A binder for this site on a glutaredoxin family protein from a Chloroflexota bacterium had to cover greasy side chains while accommodating the polar ones around them. The target's helices presented Leu23, Val26, Ile30, Ala33 and Leu74 alongside His22, Asp25, Gln29, Glu75 and Arg78, and a loop ran from Gly70 to Asp73. Burying nonpolar surface generally pays, but burying a polar group without a partner comes at a cost.

The target sequence: MTSNGSDQYRTEVILVTKDACHLCDVAEQILIALGRTLPIRIVKEQIAEKSEFFDRVPVVLIDNCVVSEGKIDLEAVRSAVVAQRLGTGASLLDRDDKR

The starting design, an 81-residue minibinder: SQTMTLNYTHKGYKVTLILTIDEENPEPGSGIGEIYIDGEEEEVVELKLYKEEAKSIYELINNVLYDLADRAYAIVDRLAQ

The predicted pose of the binder on its target:
């Protein structure tokens, strides 16, 4: 048992990227910086040219929902991580009412 | 104060962006943005908080980081010529 174990369930943050992408590089560094204060796990996914995201990269997703794209909104990502972590205990009951 | 550092590579140049903000007094001129290319300081930017609403310190940080990134992009492009 470790004290950081209460937050060992890191929030998975998917960063959709492509090669030779300045904004993607900045987005990744923003997520790394957030990871210093929030328990996140960054998963980089290389985009396929036929993907709907190809012209939208970088795209940040949490729980399969787009949280931010292009110039990444730091507060939007931070808030989405916090909300995901707070909602984990209640997700079973109210998941379908989020419309 | 609070410091955020970004490191990435653009056209073979190592870019470092450093943002330092005085979170106790976040007014225009209360912080510094620094750009380093291959370890050399290229630009120092005094931060400005516009009257237009920043909802939080995070929005201010966000805007300045992308301003620094845009400036760094232009510097590297000039160096690569």

This binder met the target mainly with its first strand and its helix. Each round tried a swap on the best design so far. All the structures and binding outcomes here came from computation, and none was measured.

The first round changed the binder's Met4 to Ala, which sharply weakened predicted binding. Met4, on the first strand, had rested against the target's Ala33, and the variant could not be placed on the target with confidence. Alanine has little of methionine's reach, so the swap may have left a gap at the interface or within the binder.

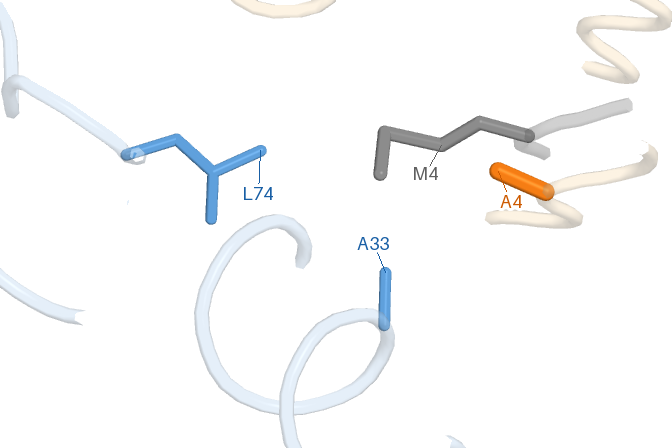
Met4 to Ala near the target's Ala33 and Leu74, with the old side chain gray, the new one orange and target residues blue. In every panel, a dashed line is a polar contact in that particular model; the text goes by what most predictions agree on, which may be fewer bonds.

With Asn7 changed to Ser, on the same strand, computed affinity was about on par with the starting design. Both residues made a backbone hydrogen bond to the target's Gln29. A bond made through the main chain can survive a change of side chain, which probably explained the tolerance. The swap was not kept.

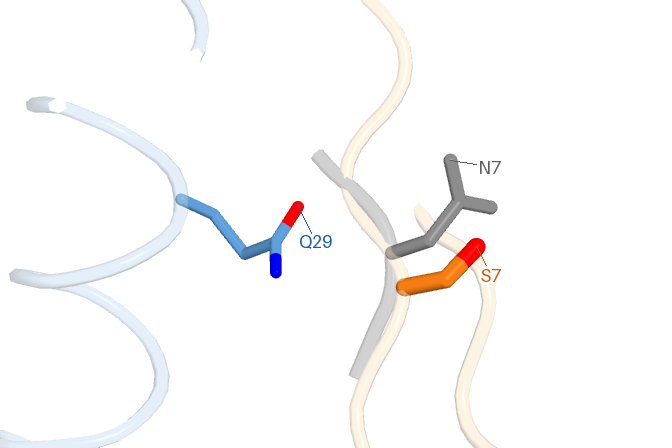
Asn7 to Ser beside the target's Gln29.

After Val64 to Ala, in the binder's helix, predicted binding was better than that of the starting design. Neither residue touched the target consistently, so the contacts did not explain the gain. Alanine suits helices better than valine does, which may have helped. This variant became the best design so far.

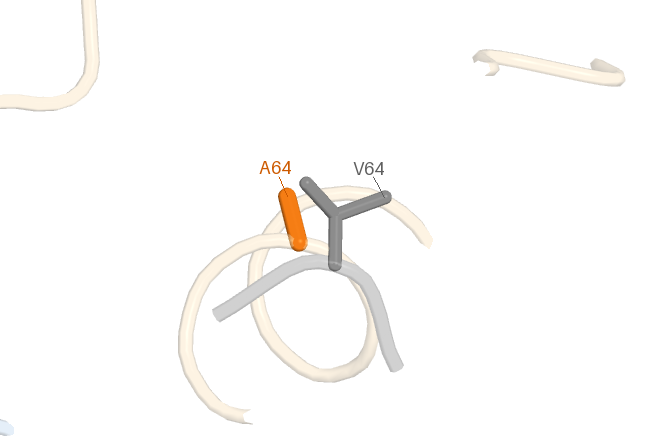
Val64 to Ala, with no target residue close enough to be drawn.

Next came Leu6 to Ser, and modelled affinity was greatly reduced. From the first strand, Leu6 had leaned on the target's Val26 and Gln29, whereas the serine variant had no reliable binding position. A small polar side chain presumably could not fill the space that leucine's shape had suited.

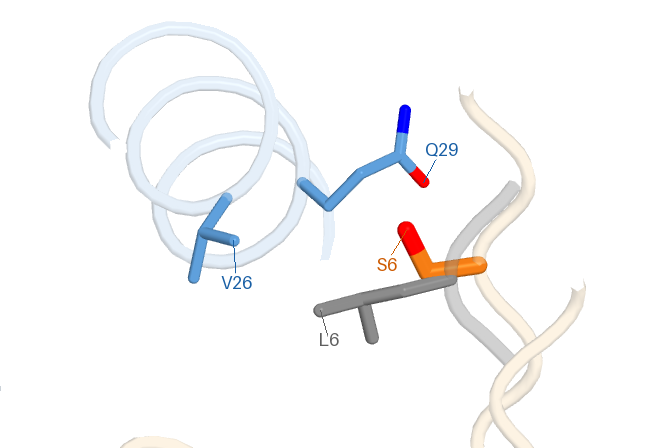
Leu6 to Ser, overlaid on the earlier design's pose, with the target's Val26 and Gln29.

With Tyr58 swapped to Asn, the binder was predicted to underperform the best design so far. Early in the helix, the tyrosine had lain against the target's Leu74 and Arg78. Asparagine instead touched and hydrogen-bonded to the target's Glu75. The new bond apparently did not make up for a broad ring covering leucine and the long arginine side chain.

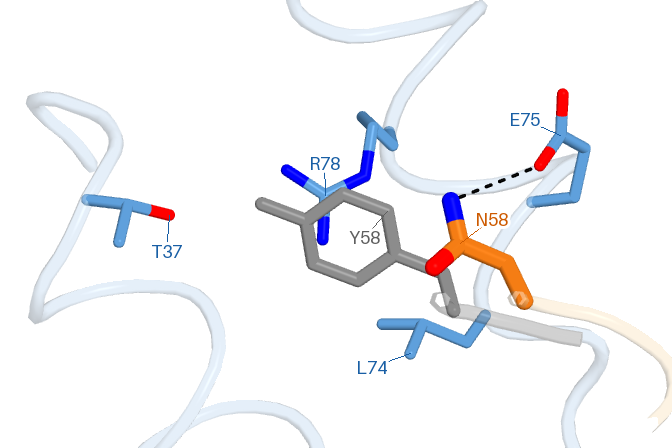
Tyr58 to Asn among the target's Leu74, Glu75 and Arg78.

By the model's reckoning, Tyr58 to His also made a weaker binder. Histidine touched the target's Glu75 but, like asparagine, gave up Leu74 and Arg78. A ring alone seemed insufficient, and tyrosine's greater length and nonpolar area were the likelier assets.

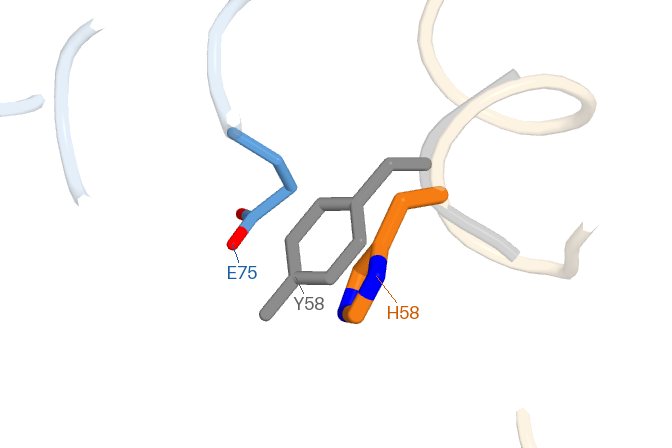
Tyr58 to His beside the target's Glu75, with the old binder overlaid on the new pose.

Changing Tyr66 to Met, in the middle of the helix, severely weakened predicted binding. The tyrosine had nestled among the target's Leu23, Val26, Ile30 and Lys71 while hydrogen-bonding to the backbone of Ile72. The variant yielded no trustworthy complex. Methionine is greasy but has neither a flat ring nor a hydroxyl, and this swap could not show which loss mattered more.

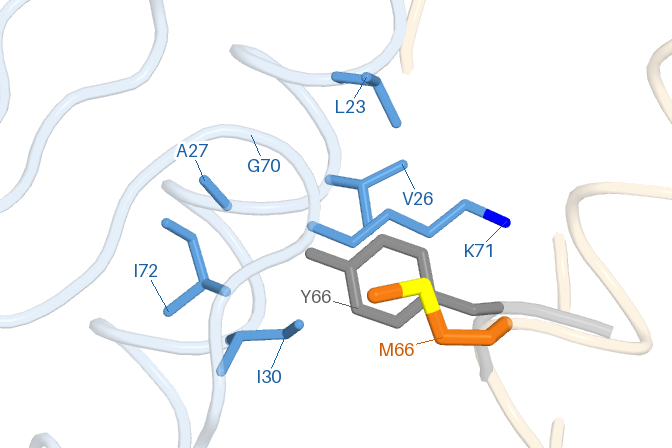
Tyr66 to Met, overlaid on the earlier design's pose, with target residues including Leu23, Val26, Ile30, Lys71 and Ile72.

In silico, the Leu6 to Thr variant's affinity declined steeply relative to the best design so far. No dependable arrangement replaced the one in which leucine met the target's Val26 and Gln29. Threonine usually sits well in strands, so the trouble more likely lay in its short, partly polar side chain fitting this spot poorly.

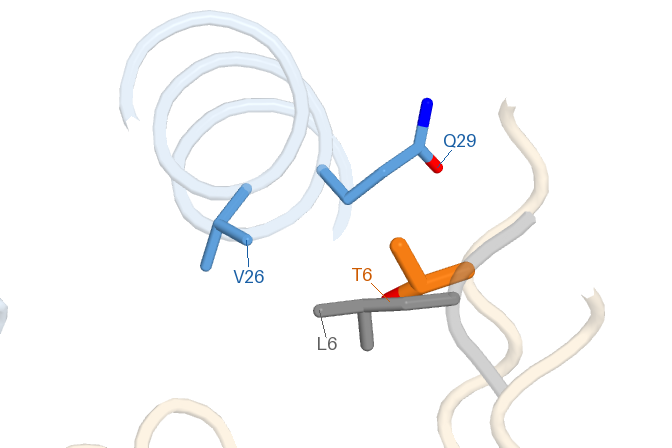
Leu6 to Thr near the target's Val26 and Gln29.

After Leu6 to Ile, predicted binding was worse than that of the best design so far. Isoleucine still touched the target's Gln29 but no longer Val26, and the binder's Tyr8 lost contact with the target's Asp25. Isoleucine matches leucine in size and greasiness but branches closer to the backbone, which suggested that shape itself mattered here.

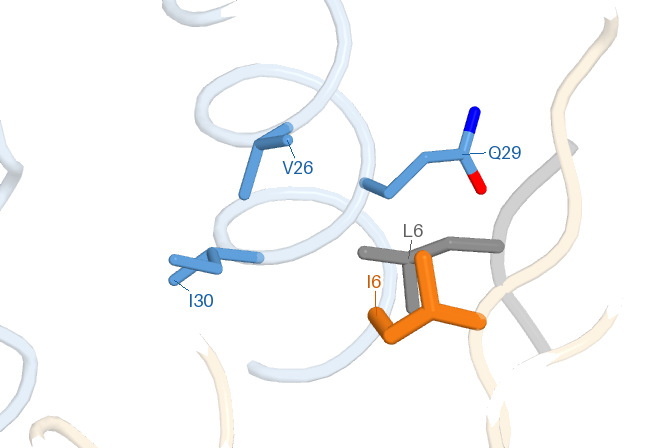
Leu6 to Ile with the target's Val26, Gln29 and Ile30.

The following round took Asp70 to Met, and computed affinity fell a long way. This helix residue had formed a salt bridge with the target's Lys71, and the methionine variant found no convincing fit. Losing the charge pair was one plausible cause, though a small polar residue had also given way to a long greasy one.

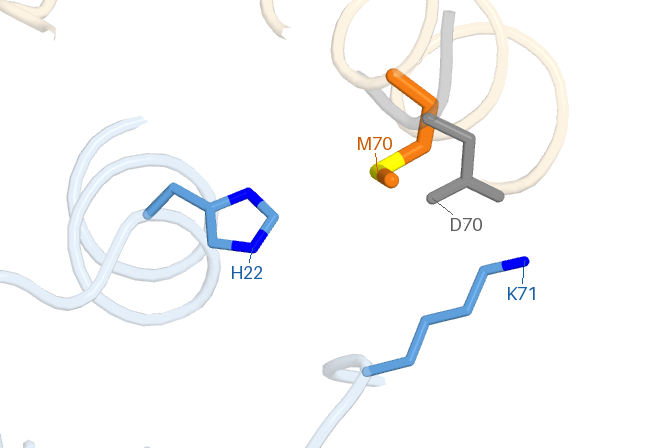
Asp70 to Met near the target's His22 and Lys71.

With Asn7 swapped to Arg, the binder roughly matched the best design so far in predicted binding. Asparagine only grazed the target's Gln29 in this design, while arginine made a backbone hydrogen bond to it. As with serine, side-chain identity seemed to count for little, and the swap was left behind.

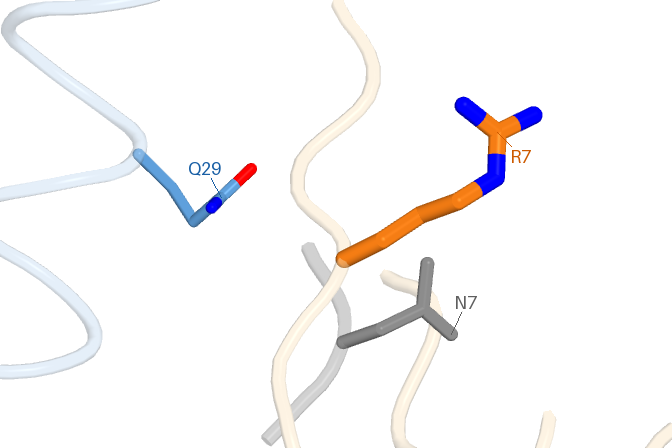
Asn7 to Arg beside the target's Gln29.

The model rated the Gly29 to Leu variant a stronger binder than the best design so far. This position, on the binder's third strand, had no lasting contact with the target before or after. Elsewhere, the binder's Tyr66 picked up contact with the target's Ile72, and its Ala69 with Val26. Replacing a flexible glycine may have steadied the fold and helped seat the helix. The swap was carried forward with Ala64.

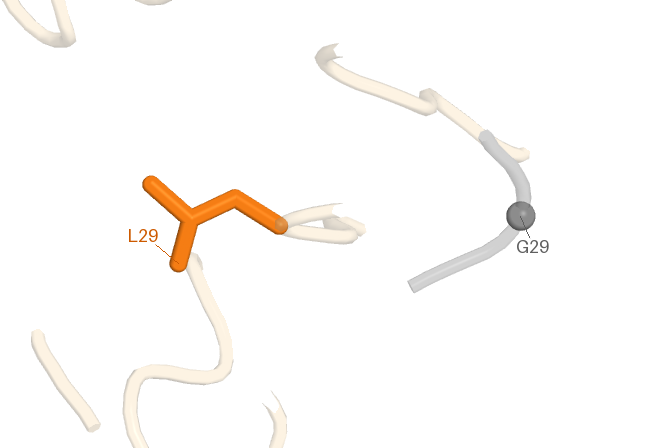
Gly29 to Leu, with the old binder overlaid on the new pose and no target residue close enough to be drawn.

Swapping Ala69 to Ile greatly weakened predicted binding. The alanine had sat on the helix directly against the target's Val26, and with isoleucine the binder's placement became uncertain. Where a methyl group already reaches the target, a bulky branched side chain probably has no room.

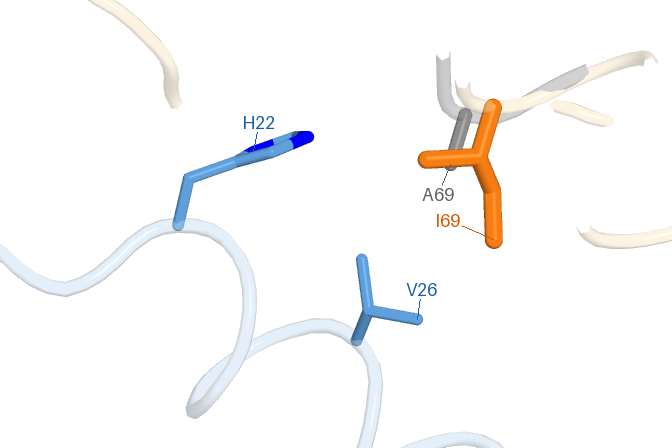
Ala69 to Ile near the target's His22 and Val26.

Tyr58 to Asn was then tried on the updated design, and its affinity in silico dropped far below the best design so far. Here the tyrosine had rested on the target's Glu75 and Arg78, and the variant gave no credible complex. The penalty was larger than before, but again pointed to a need for the large ring.

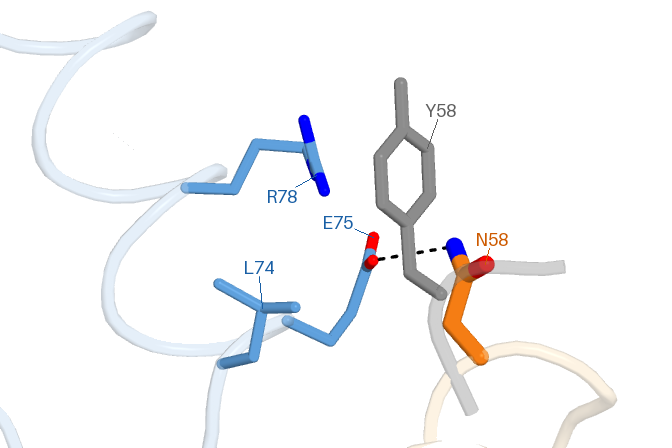
Tyr58 to Asn with the target's Leu74, Glu75 and Arg78.

Leu6 to Ile was also repeated, and predicted binding was much worse than that of the best design so far. Leucine's only steady partner was now the target's Gln29, yet the isoleucine variant could not be reliably positioned. So modest a contact hardly explained the loss, and leucine may also have supported the binder's own packing.

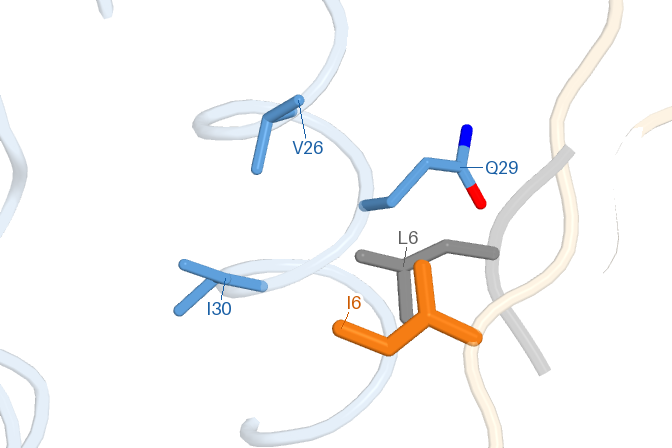
Leu6 to Ile beside the target's Val26, Gln29 and Ile30.

Modelled affinity after Leu6 to Phe was heavily reduced. Leucine's contact with the target's Gln29 gave way to a complex too uncertain to interpret. Phenylalanine offers more nonpolar surface, but its rigid ring probably did not fit, consistent with a position selective for shape.

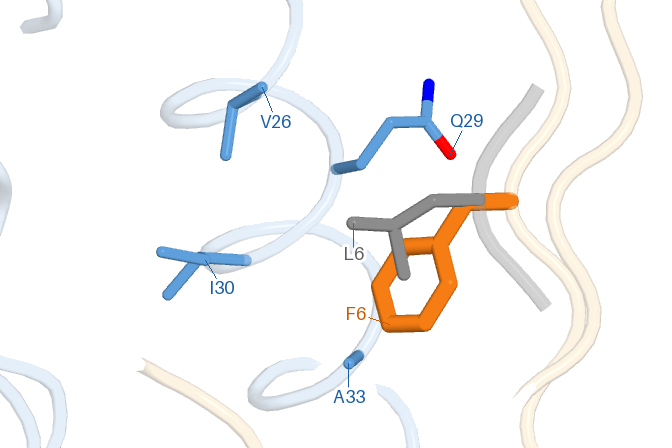
Leu6 to Phe among the target's Val26, Gln29, Ile30 and Ala33.

With Asp70 changed to Gly, the binder was predicted to underperform the best design so far by a wide margin. Glycine could not form aspartate's salt bridge to the target's Lys71, and no well-defined complex emerged. Both replacements at this position removed the negative charge, a possible shared cause, although glycine also tends to loosen helices.

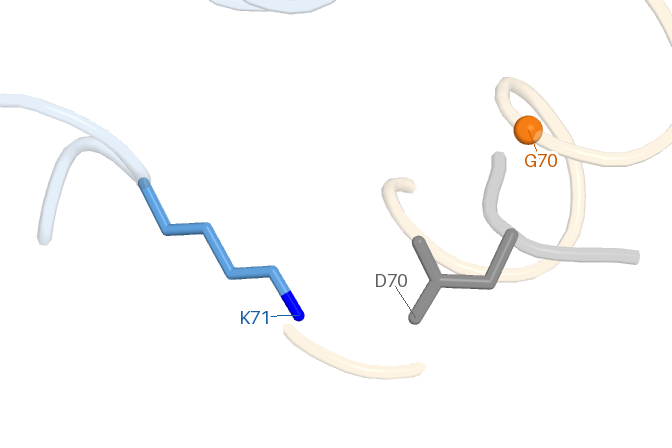
Asp70 to Gly near the target's Lys71.

By the model's reckoning, Tyr8 to Leu, on the first strand, made a stronger binder. Tyrosine had touched the target's His22, Asp25 and Val26, and leucine kept the latter two. The binder's His10 now lay against His22 and hydrogen-bonded to it, perhaps because the smaller neighbor left room. The binder's Tyr58 also gained a hydrogen bond to the target's Arg78.

The swap was kept, although binder residues gave up contacts too: Tyr66 its packing against the target's Ile72, Ala69 its touch on Val26, and Asp70 its salt bridge to Lys71. That salt bridge was evidently dispensable here, so it may not have been the whole story behind the Asp70 swaps.

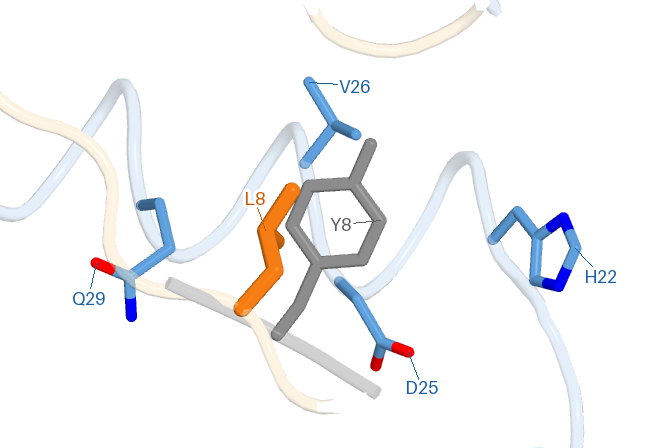
Tyr8 to Leu with the target's His22, Asp25, Val26 and Gln29.

Changing Leu6 to Lys drastically weakened predicted binding. Leucine had still been resting on the target's Gln29, and the lysine variant had no dependable placement. A long, charged side chain was presumably a poor stand-in for leucine's compact, greasy fork.

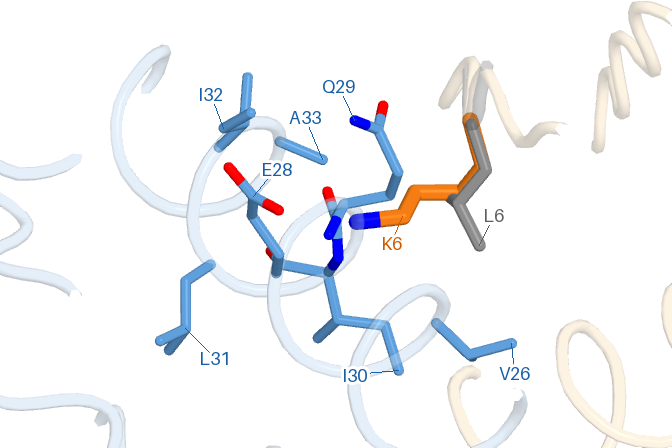
Leu6 to Lys, overlaid on the earlier design's pose, with target residues including Val26, Gln29, Ile30 and Ala33.

The best design overall combined Val64 to Ala, Gly29 to Leu and Tyr8 to Leu. Its predicted binding was far better than the starting design's, and its interface was modelled with confidence.

The final sequence: SQTMTLNLTHKGYKVTLILTIDEENPEPLSGIGEIYIDGEEEEVVELKLYKEEAKSIYELINNALYDLADRAYAIVDRLAQ

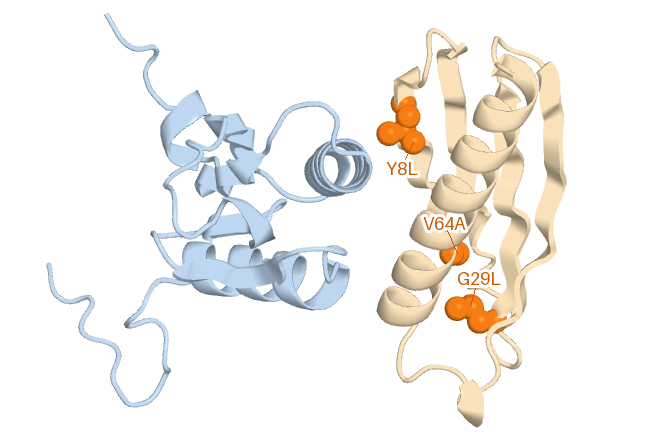
The whole final complex, with the target pale blue, the binder pale orange and the side chains that differ from the start shown as orange spheres.

For this target, the predictions favored a binder helix anchored by tyrosines: Tyr66 against the target's Leu23, Val26, Ile30 and Lys71, with a hydrogen bond to the Ile72 backbone, and Tyr58 across Leu74, Glu75 and Arg78. Other binder residues completed the final interface but were never varied. Asn62 bonded to the backbone of the target's Ile72 and Leu74, Ser56 bonded to Glu75, Ile61 and Leu65 covered Leu74 and Ile30 respectively, and Tyr73 lay on His22 and Val26.

On the binder's first strand, the predictions favored leucine specifically at position 6, against the target's Gln29, and leucine over tyrosine at position 8, with His10 meeting the target's His22. Position 7 was tolerant. Away from the interface, they preferred Ala64 and Leu29. They argued against shrinking Met4, enlarging Ala69, replacing either anchoring tyrosine with something smaller, or trading Asp70 for methionine or glycine. Throughout, well-fitted side chains appeared to serve this site better than added bulk or greasiness alone.